# Supplementary Note: Stepwise mutation of an antibody Fv against an acyl carrier protein

The target was the acyl carrier protein of a candidate division KSB1 bacterium, a member of the family that carries growing acyl chains in fatty acid synthesis. The binder was an antibody Fv, a paired heavy-chain and light-chain variable domain. Residues are numbered sequentially along each chain as shown.

Target sequence: MNKKESASMTNDIITEVKEVIGSSVKTGIAPENMPDDLRLAGDSLDSMAVTSLVLGLEEHFGFTFDDEDLSAEAFETVATLSQLVEKKLNGVHA

Starting design: VH: QVKLVQSGAEVKKPGASVKVSCKASGYTGTFYVLAWVRQAPGQGLEWIGEILPMFGNPNYAQKFQGRATMTADTSTSTVYMELSSLRSEDTAVYYCARIDVKTGANGVWGQGTTVTVSS VL: DIQMTQSPSSLSASVGDRVTITCQASQDISKYLNWYQQKPGKAPKLLIYYADKLESGVPSRFSGSGSGTDYTFTISSLQPEDIATYYCQQLYSFPKTFGGGTKVEIK

Computed backbone of the complex, before any changes:
Amino acid sequence: MNKKESASMTNDIITEVKEVIGSSVKTGIAPENMPDDLRLAGDSLDSMAVTSLVLGLEEHFGFTFDDEDLSAEAFETVATLSQLVEKKLNGVHA
Amino acid sequence: QVKLVQSGAEVKKPGASVKVSCKASGYTGTFYVLAWVRQAPGQGLEWIGEILPMFGNPNYAQKFQGRATMTADTSTSTVYMELSSLRSEDTAVYYCARIDVKTGANGVWGQGTTVTVSS
Amino acid sequence: DIQMTQSPSSLSASVGDRVTITCQASQDISKYLNWYQQKPGKAPKLLIYYADKLESGVPSRFSGSGSGTDYTFTISSLQPEDIATYYCQQLYSFPKTFGGGTKVEIK
């Protein structure tokens, strides 16, 4: 994880992830009102929502998820998903 | 490679219930989605519903709402579909299928479970 | 529910013929449509996803096209092993309905 990105995850990344969630998943919460610890697991996340969210994040941010990225832990909350996106954007496949 | 193995054939009387299992093996990840699809003799494919096992979020076709119950046991990588108040029209082969999260497609299918409902 | 009207319900063709099967959705499904092959006694097998994308390991003689409500599945040169029933499925909304199927035989 990039130290400067992990220390305070920029408002741009988290805000943009919330926008993609809002267009991909029916949460009932406007993106600007989503708490960072909003659970995506549970009522909101079905197969269609997961597919839309994966594709929406790939298109919006310009990267491709690897199979190893797609985990229950990564998709648990807005914050954990944002951390995965930040990792992908820092672009380091060591 | 993922492999889906379903429970064996069932013969039931009208009014009974049946519970079909679908066990995933060969997959090391925990994140997957499973659909249930049935096929009556000589007929086409009918979507019943699907579940996201790790999170326990089922969706059912309206026709099956109230009669179908999908549950998951993530410790054994097994999903169950229970259909209650059986009638002769429920006689079919019941398939589980794993959904590819990037395409939303049913890419891997179980071998099918024959359920026969007869008086 | 979105209705999927698949045509024809059956067809017979010779080895080497071009085969065309259509699906019409009751509303725009934005290319969220798959094609499956099912041989007797076997589970269905995915061939085409997102209307026109070939699944890995599927022979290139299989293809799909279409948009909106009208979708087409093509076998460019029918082979003996292609005897099967073919189904479309929409994935645009729940319930993820299937077409009625097309039985393909060799004459």

Every structure and every effect on binding described here was computed, not measured, and however plausible remains a prediction.

## The site and the starting interface

The site combined loop residues (A41 to D46, T64, F65, L70, S71) with helical ones (S47 to L55, E58, D67, E68, A72, F75). Apolar side chains lay among several acidic ones.

In the starting model, heavy-chain F31 packed against target V50, L70, S71, A72 and F75, while F55 covered A41, L45 and A72. Heavy-chain L52 sat on L45 and D46, E50 hydrogen-bonded to S47, and the N57 side chain bonded to the backbone of G42 and L45. Heavy-chain V101 packed on V50 and used its own backbone to bond T51; K102 formed a salt bridge with E58. The light chain contributed F94 and K96, near M48.

Each step altered the parent, meaning the best design so far. A variant replaced the parent only if it ranked better.

## Step 1: light-chain L91→N

Light-chain L91, in CDR-L3, only grazed target M48. Its replacement by asparagine was predicted to be tolerated, with no real change in rank, and the parent was kept. N91 made the same marginal contact, though heavy-chain V101 lost its packing on V50. A position so peripheral probably has little say in side-chain polarity.

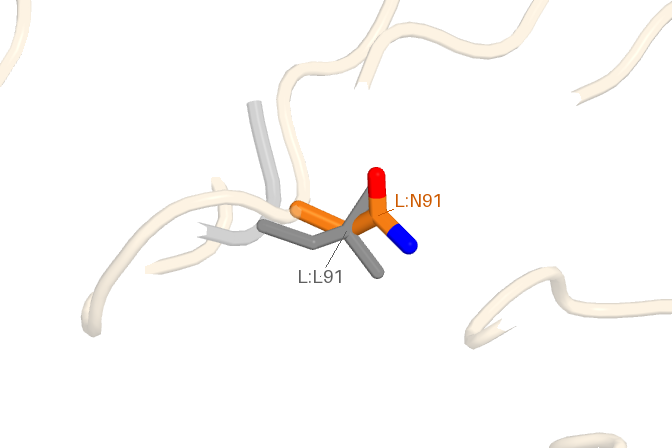
Light-chain L91→N, old side chain gray and new one orange; no target residue (blue in these close-ups) is near enough to be drawn. The close-ups each come from a single predicted structure, whose polar contacts are dashed; the description keeps to bonds found in a majority of the models.

## Step 2: heavy-chain F55→G

Heavy-chain F55, in CDR-H2, packed on target A41, L45 and A72. The mutation to glycine was computed to be unfavorable, so the parent stood. G55 had only slight contact with A41 and G42, and N57 lost its bond to the L45 backbone. The likely reason is that glycine has no side chain with which to cover this apolar patch.

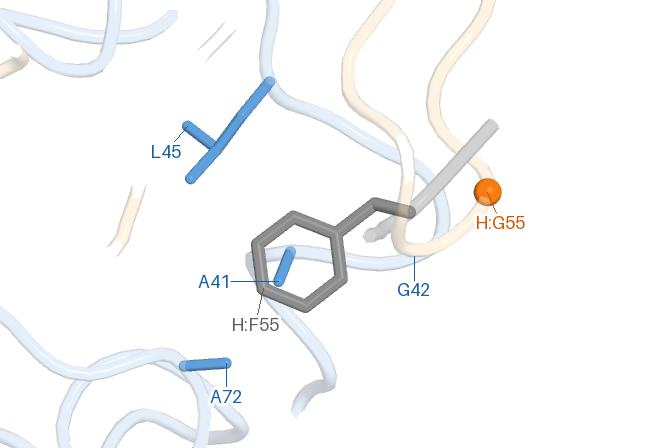
Heavy-chain F55→G beside target A41, G42, L45 and A72.

## Step 3: heavy-chain N59→T

Heavy-chain N59, also in CDR-H2, brushed against target D46. Threonine here was predicted to be harmless, neither better nor worse, and was not carried forward. T59 lightly touched D46 and S47. Both side chains are small and polar, which may explain the similar result.

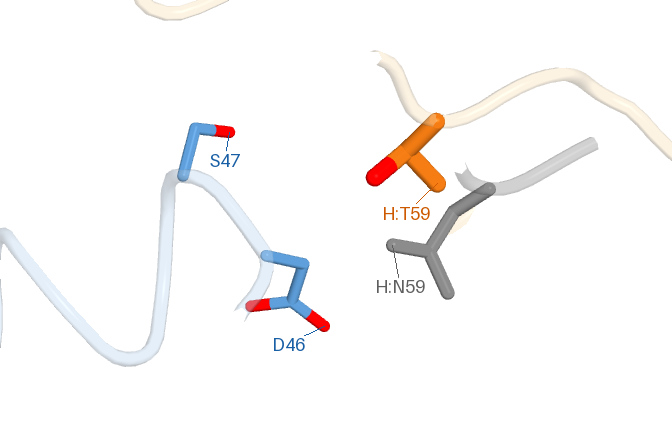
Heavy-chain N59→T beside target D46 and S47.

## Step 4: heavy-chain T30→M, L52→Y and F55→L, with light-chain L91→I

In the parent, heavy-chain L52 packed on target L45 and D46, and F55 on A41, L45 and A72; heavy-chain T30 and light-chain L91 made only marginal contacts, with A72 and M48. The four mutations together gave a predicted loss, and the parent was retained. The model could not place the variant reliably, so its contacts explain nothing, and no single mutation can be blamed.

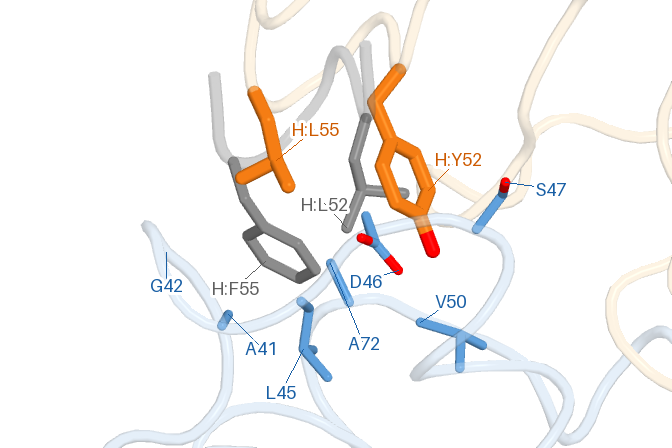
Heavy-chain L52→Y and F55→L beside target A41, G42, L45, D46, S47, V50 and A72.

## Step 5: heavy-chain L52→D and F55→I, with light-chain Y92→H and F94→L

This set again altered L52 and F55, along with light-chain F94, which packed on target D46 and M48, and Y92, which skimmed M48. The combination was predicted to be severely damaging and was dropped. No dependable pose emerged. One plausible contributor is the negative charge of D52, placed where L52 had packed beside acidic D46.

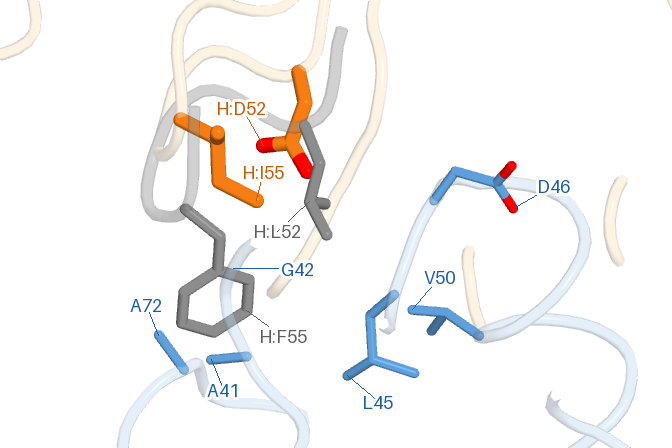
Heavy-chain L52→D and F55→I beside target A41, G42, L45, D46, V50 and A72.

## Step 6: heavy-chain F31→N, N57→L and N59→L, with light-chain L91→R

Heavy-chain F31, in CDR-H1, had the broadest apolar contact, reaching target V50, L70, S71, A72 and F75. N57 bonded to the backbone of G42 and L45, while N59 and light-chain L91 sat at the margins. A large predicted loss followed, leaving the parent in place. The binding pose was uncertain, but polar N31 seems poorly suited to so apolar a surface. The other three mutations may have contributed.

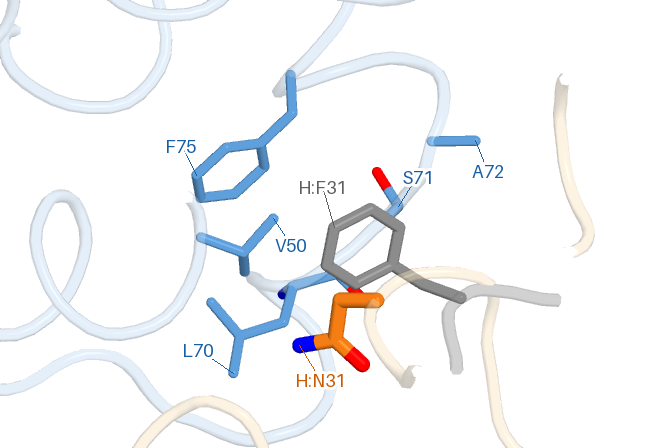
Heavy-chain F31→N, laid onto the parent's pose, beside target V50, L70, S71, A72 and F75.

## Step 7: heavy-chain D100→S and G104→N

Both positions lie in CDR-H3. D100 had no steady contact with the target, and G104 only skimmed T51. The pair was computed to be neutral, and the parent remained. Neither S100 nor N104 held a steady target contact, which fits the lack of effect.

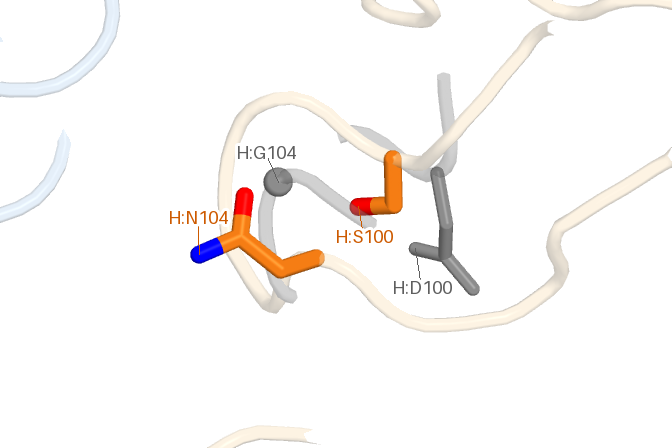
Heavy-chain D100→S and G104→N, with the parent laid onto the new pose; no target residue is near enough to be drawn.

## Step 8: heavy-chain F31→Y, with light-chain S93→G

Heavy-chain F31 still held its five-residue contact, and light-chain S93 touched target M48 only lightly. Together these mutations were predicted to be harmful, so neither was kept. Y31 packed on L70 alone, and light-chain K96 lost M48. Tyrosine's polar hydroxyl may fit this apolar surface less well, though the glycine could share the blame.

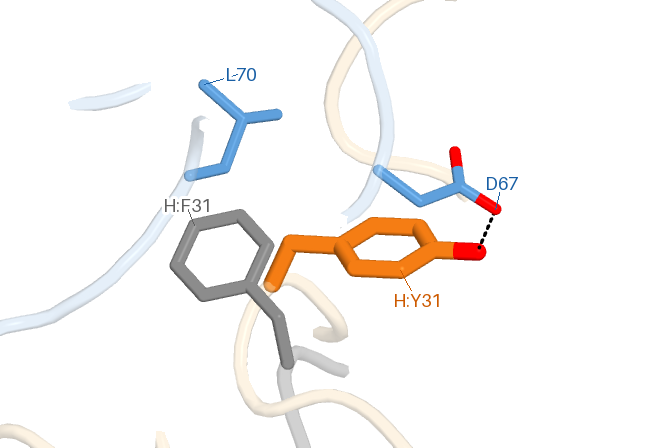
Heavy-chain F31→Y, with the parent laid onto the new pose, beside target D67 and L70.

## Step 9: heavy-chain F31→M and G104→Q

The same F31 was changed again, now alongside G104 near target T51. This pair was predicted to be advantageous and became the new parent. M31 kept V50, L70 and F75 and gained a backbone-to-backbone hydrogen bond with L70. Q104 hydrogen-bonded to T51, and K102 also packed on V54. Glutamine's longer polar side chain probably allowed the T51 bond, but the gain belongs to the pair.

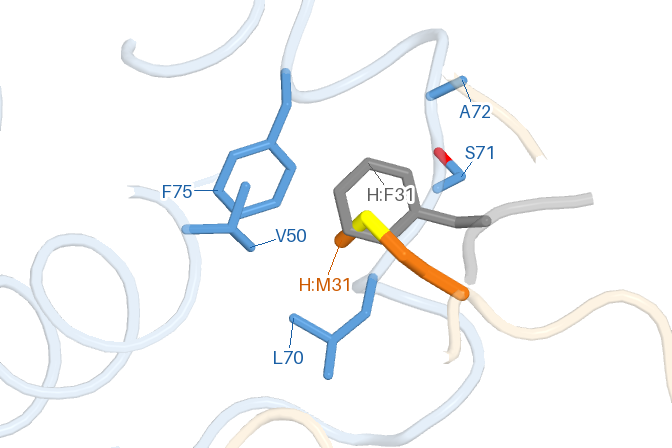
Heavy-chain F31→M beside target V50, L70, S71, A72 and F75.

## Step 10: heavy-chain N57→D and V101→T

In the new parent, the N57 side chain bonded to the backbone of target L45 and packed on G42. V101 packed on V50 and bonded to T51 through its backbone. The double mutation was computed to be unfavorable, and the parent held. T101 kept the T51 bond but packed on L70 instead of V50, while D57 only skimmed D43 and S44. Like charges at D57 and D43 may have contributed.

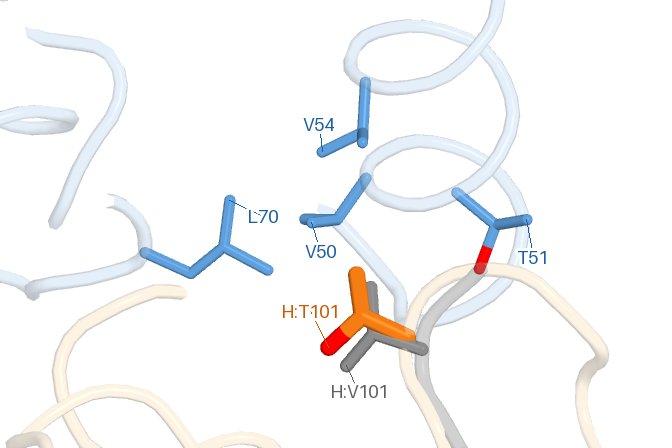
Heavy-chain V101→T beside target V50, T51, V54 and L70.

## Step 11: light-chain L91→V

Light-chain L91 remained at the edge, barely reaching target M48. Valine was predicted to be harmless, with no change in rank, and the parent was kept. V91 made the same faint contact, consistent with a position that matters little.

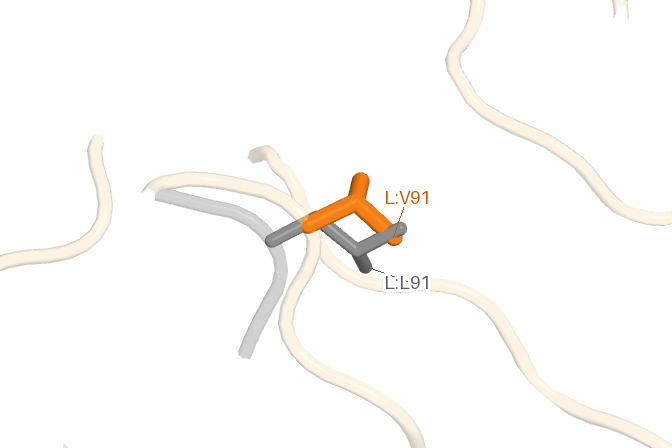
Light-chain L91→V; no target residue is near enough to be drawn.

## Step 12: heavy-chain M31→S, L52→H, N57→Y and K102→Y

M31 packed on target V50, L70 and F75, and L52 on V50. N57 held the L45 backbone, and K102 joined a salt bridge with E58 to a side-chain bond with the backbone of F65. Changing all four was predicted to be severely damaging, and the set was discarded. No reliable pose was found. Tyrosine cannot replace the positive charge facing E58, but the four effects cannot be separated.

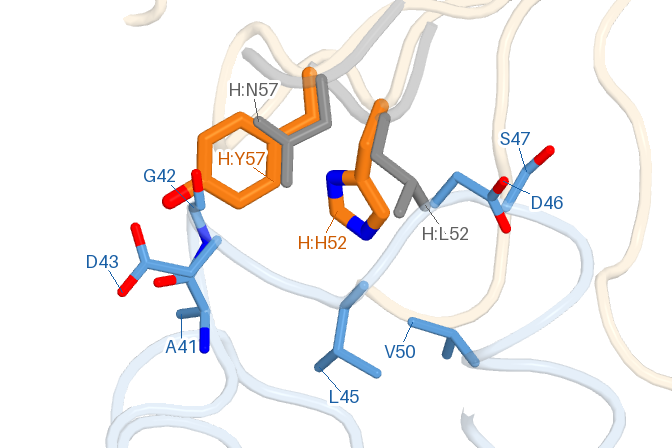
Heavy-chain L52→H and N57→Y, laid onto the parent's pose, beside target A41, G42, D43, L45, D46, S47 and V50.

## Step 13: heavy-chain E50→I, with light-chain Y32→F

Heavy-chain E50 hydrogen-bonded to target S47 and packed on it, while light-chain Y32 grazed L55. The outcome was a large predicted loss, and the parent stayed. The new contacts could not be modelled with confidence. Isoleucine's side chain cannot hydrogen-bond to S47, a likely part of the problem.

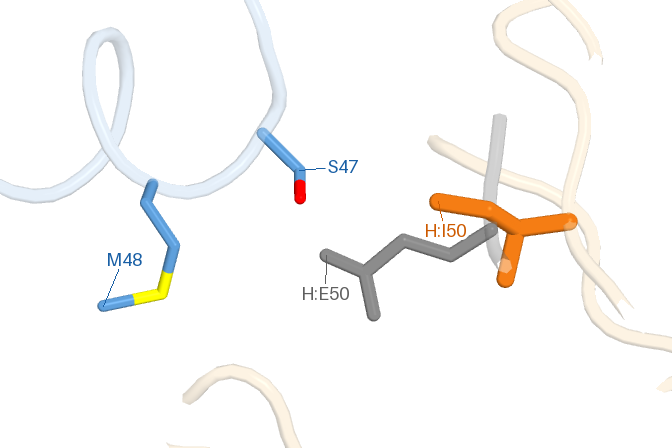
Heavy-chain E50→I beside target S47 and M48.

## Step 14: heavy-chain M54→E

Heavy-chain M54, in CDR-H2, packed on target A72. Its mutation to glutamate was predicted to be helpful and was carried forward. E54 still packed on A72, and M31 now reached A72 as well. The contacts do not clearly explain the gain, since an added negative charge would not obviously suit an acidic target.

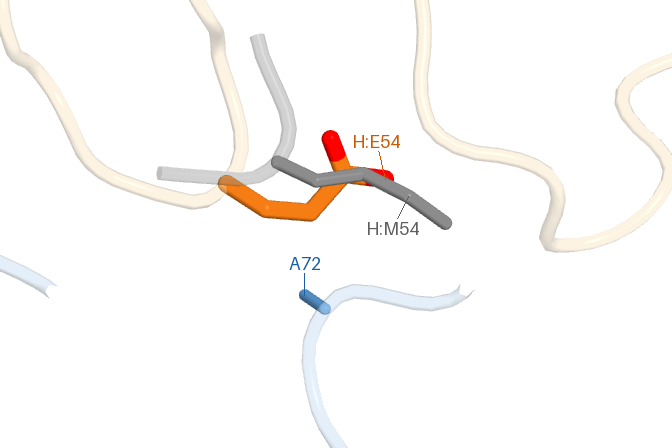
Heavy-chain M54→E beside target A72.

## Step 15: heavy-chain V101→N

V101 again packed on target V50 and bonded to T51 through its backbone. Asparagine, tested alone, was predicted to be damaging, so the parent was unchanged. N101 retained both contacts, but M31 lost A72. A polar side chain is probably a poorer partner for apolar V50.

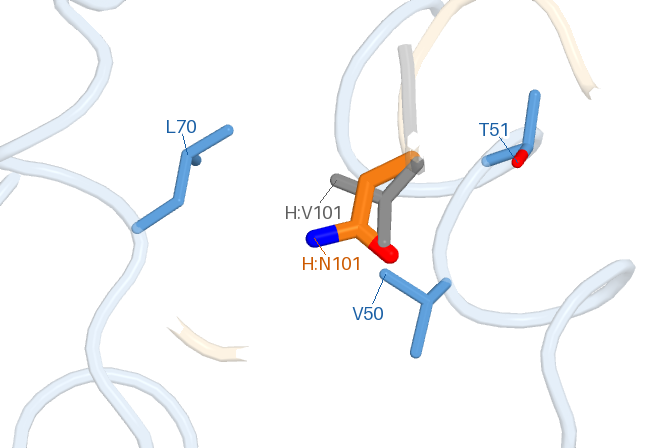
Heavy-chain V101→N beside target V50, T51 and L70.

## Step 16: heavy-chain G29→S, E50→D and A105→R, with light-chain Y32→F

Heavy-chain G29 lightly touched target L70 and S71, E50 bonded to S47, and A105 had no steady contact. Light-chain Y32 grazed L55. The set was computed to be favorable and became the parent. D50 preserved the S47 bond, F32 packed on L55, and N57 and N59 gained packing on D46. R105 still lacked steady contact. Losing tyrosine's hydroxyl may suit apolar L55, but credit cannot be divided among the four.

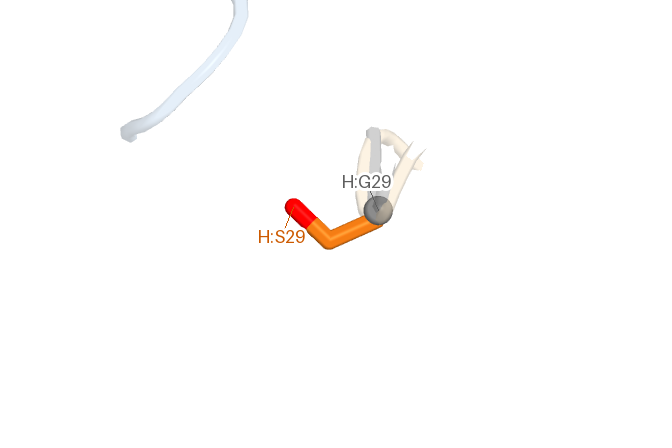
Heavy-chain G29→S; no target residue is near enough to be drawn.

## Step 17: heavy-chain S29→G, T30→N, L52→I and F55→L

In this parent, the T30 side chain bonded to the backbone of target D67. L52 packed on D46, S47 and V50, F55 on A41, L45 and A72, and S29 touched L70 and S71 lightly. The set was predicted to be tolerated, with no net change, and the parent was kept. N30 lost the D67 bond, I52 kept S47 and V50, and L55 kept A41 and L45. Retaining apolar side chains at 52 and 55 may have limited the harm.

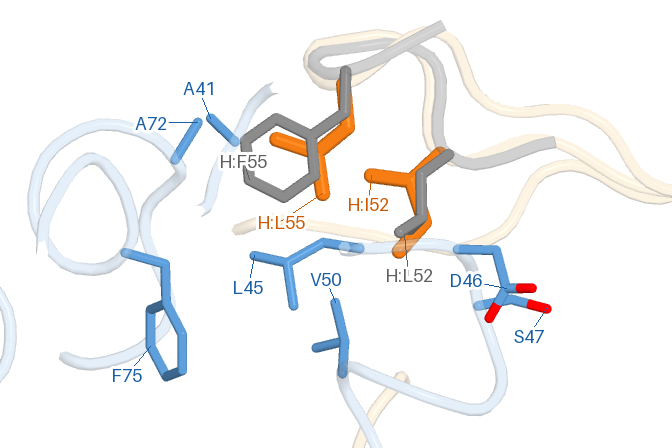
Heavy-chain L52→I and F55→L beside target A41, L45, D46, S47, V50, A72 and F75.

## The final design

The best design was the parent from step 16, with a large predicted gain over the start. It carried heavy-chain G29→S, F31→M, E50→D, M54→E, G104→Q and A105→R, and light-chain Y32→F.

Final design: VH: QVKLVQSGAEVKKPGASVKVSCKASGYTSTMYVLAWVRQAPGQGLEWIGDILPEFGNPNYAQKFQGRATMTADTSTSTVYMELSSLRSEDTAVYYCARIDVKTQRNGVWGQGTTVTVSS VL: DIQMTQSPSSLSASVGDRVTITCQASQDISKFLNWYQQKPGKAPKLLIYYADKLESGVPSRFSGSGSGTDYTFTISSLQPEDIATYYCQQLYSFPKTFGGGTKVEIK

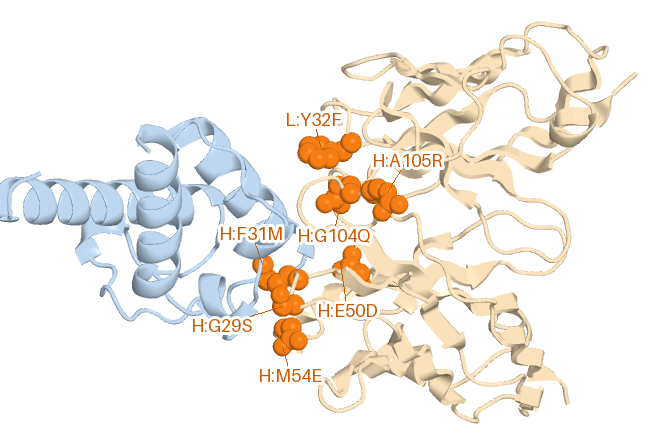
The final complex, with the target pale blue, the binder pale orange and side chains that differ from the start shown as orange spheres.

## What this target wants from a binder

The predictions favored a heavy-chain-led interface. Position 31 faced the apolar surface around V50, L70 and F75; methionine was part of a favorable pair, whereas asparagine, serine and tyrosine appeared only in losing sets. At 55, a sizeable apolar side chain seemed best: glycine alone was harmful, while leucine was tolerated in one set but not in another. Position 52 also appeared to prefer an apolar residue, though it was never tested alone.

Polar contacts had their own places. An acid at 50 hydrogen-bonded to S47, and aspartate served as well as glutamate in making that bond. Asparagine at 57 reached the target backbone, and every set that replaced it lost. Lysine at 102 paired with E58, and glutamine at 104 bonded to T51. Valine at 101 is worth keeping, since asparagine alone was damaging. Glutamate at 54 was favored on its own, for reasons the contacts leave open.

Light-chain 91 accepted asparagine or valine and offers little leverage, while phenylalanine at light-chain 32 belonged to both a winning and a losing set. The predictions advise against stripping apolar bulk from 55, placing polar residues at 101, or giving up the hydrogen bond to S47, with the last less certain because it was tested only in combination.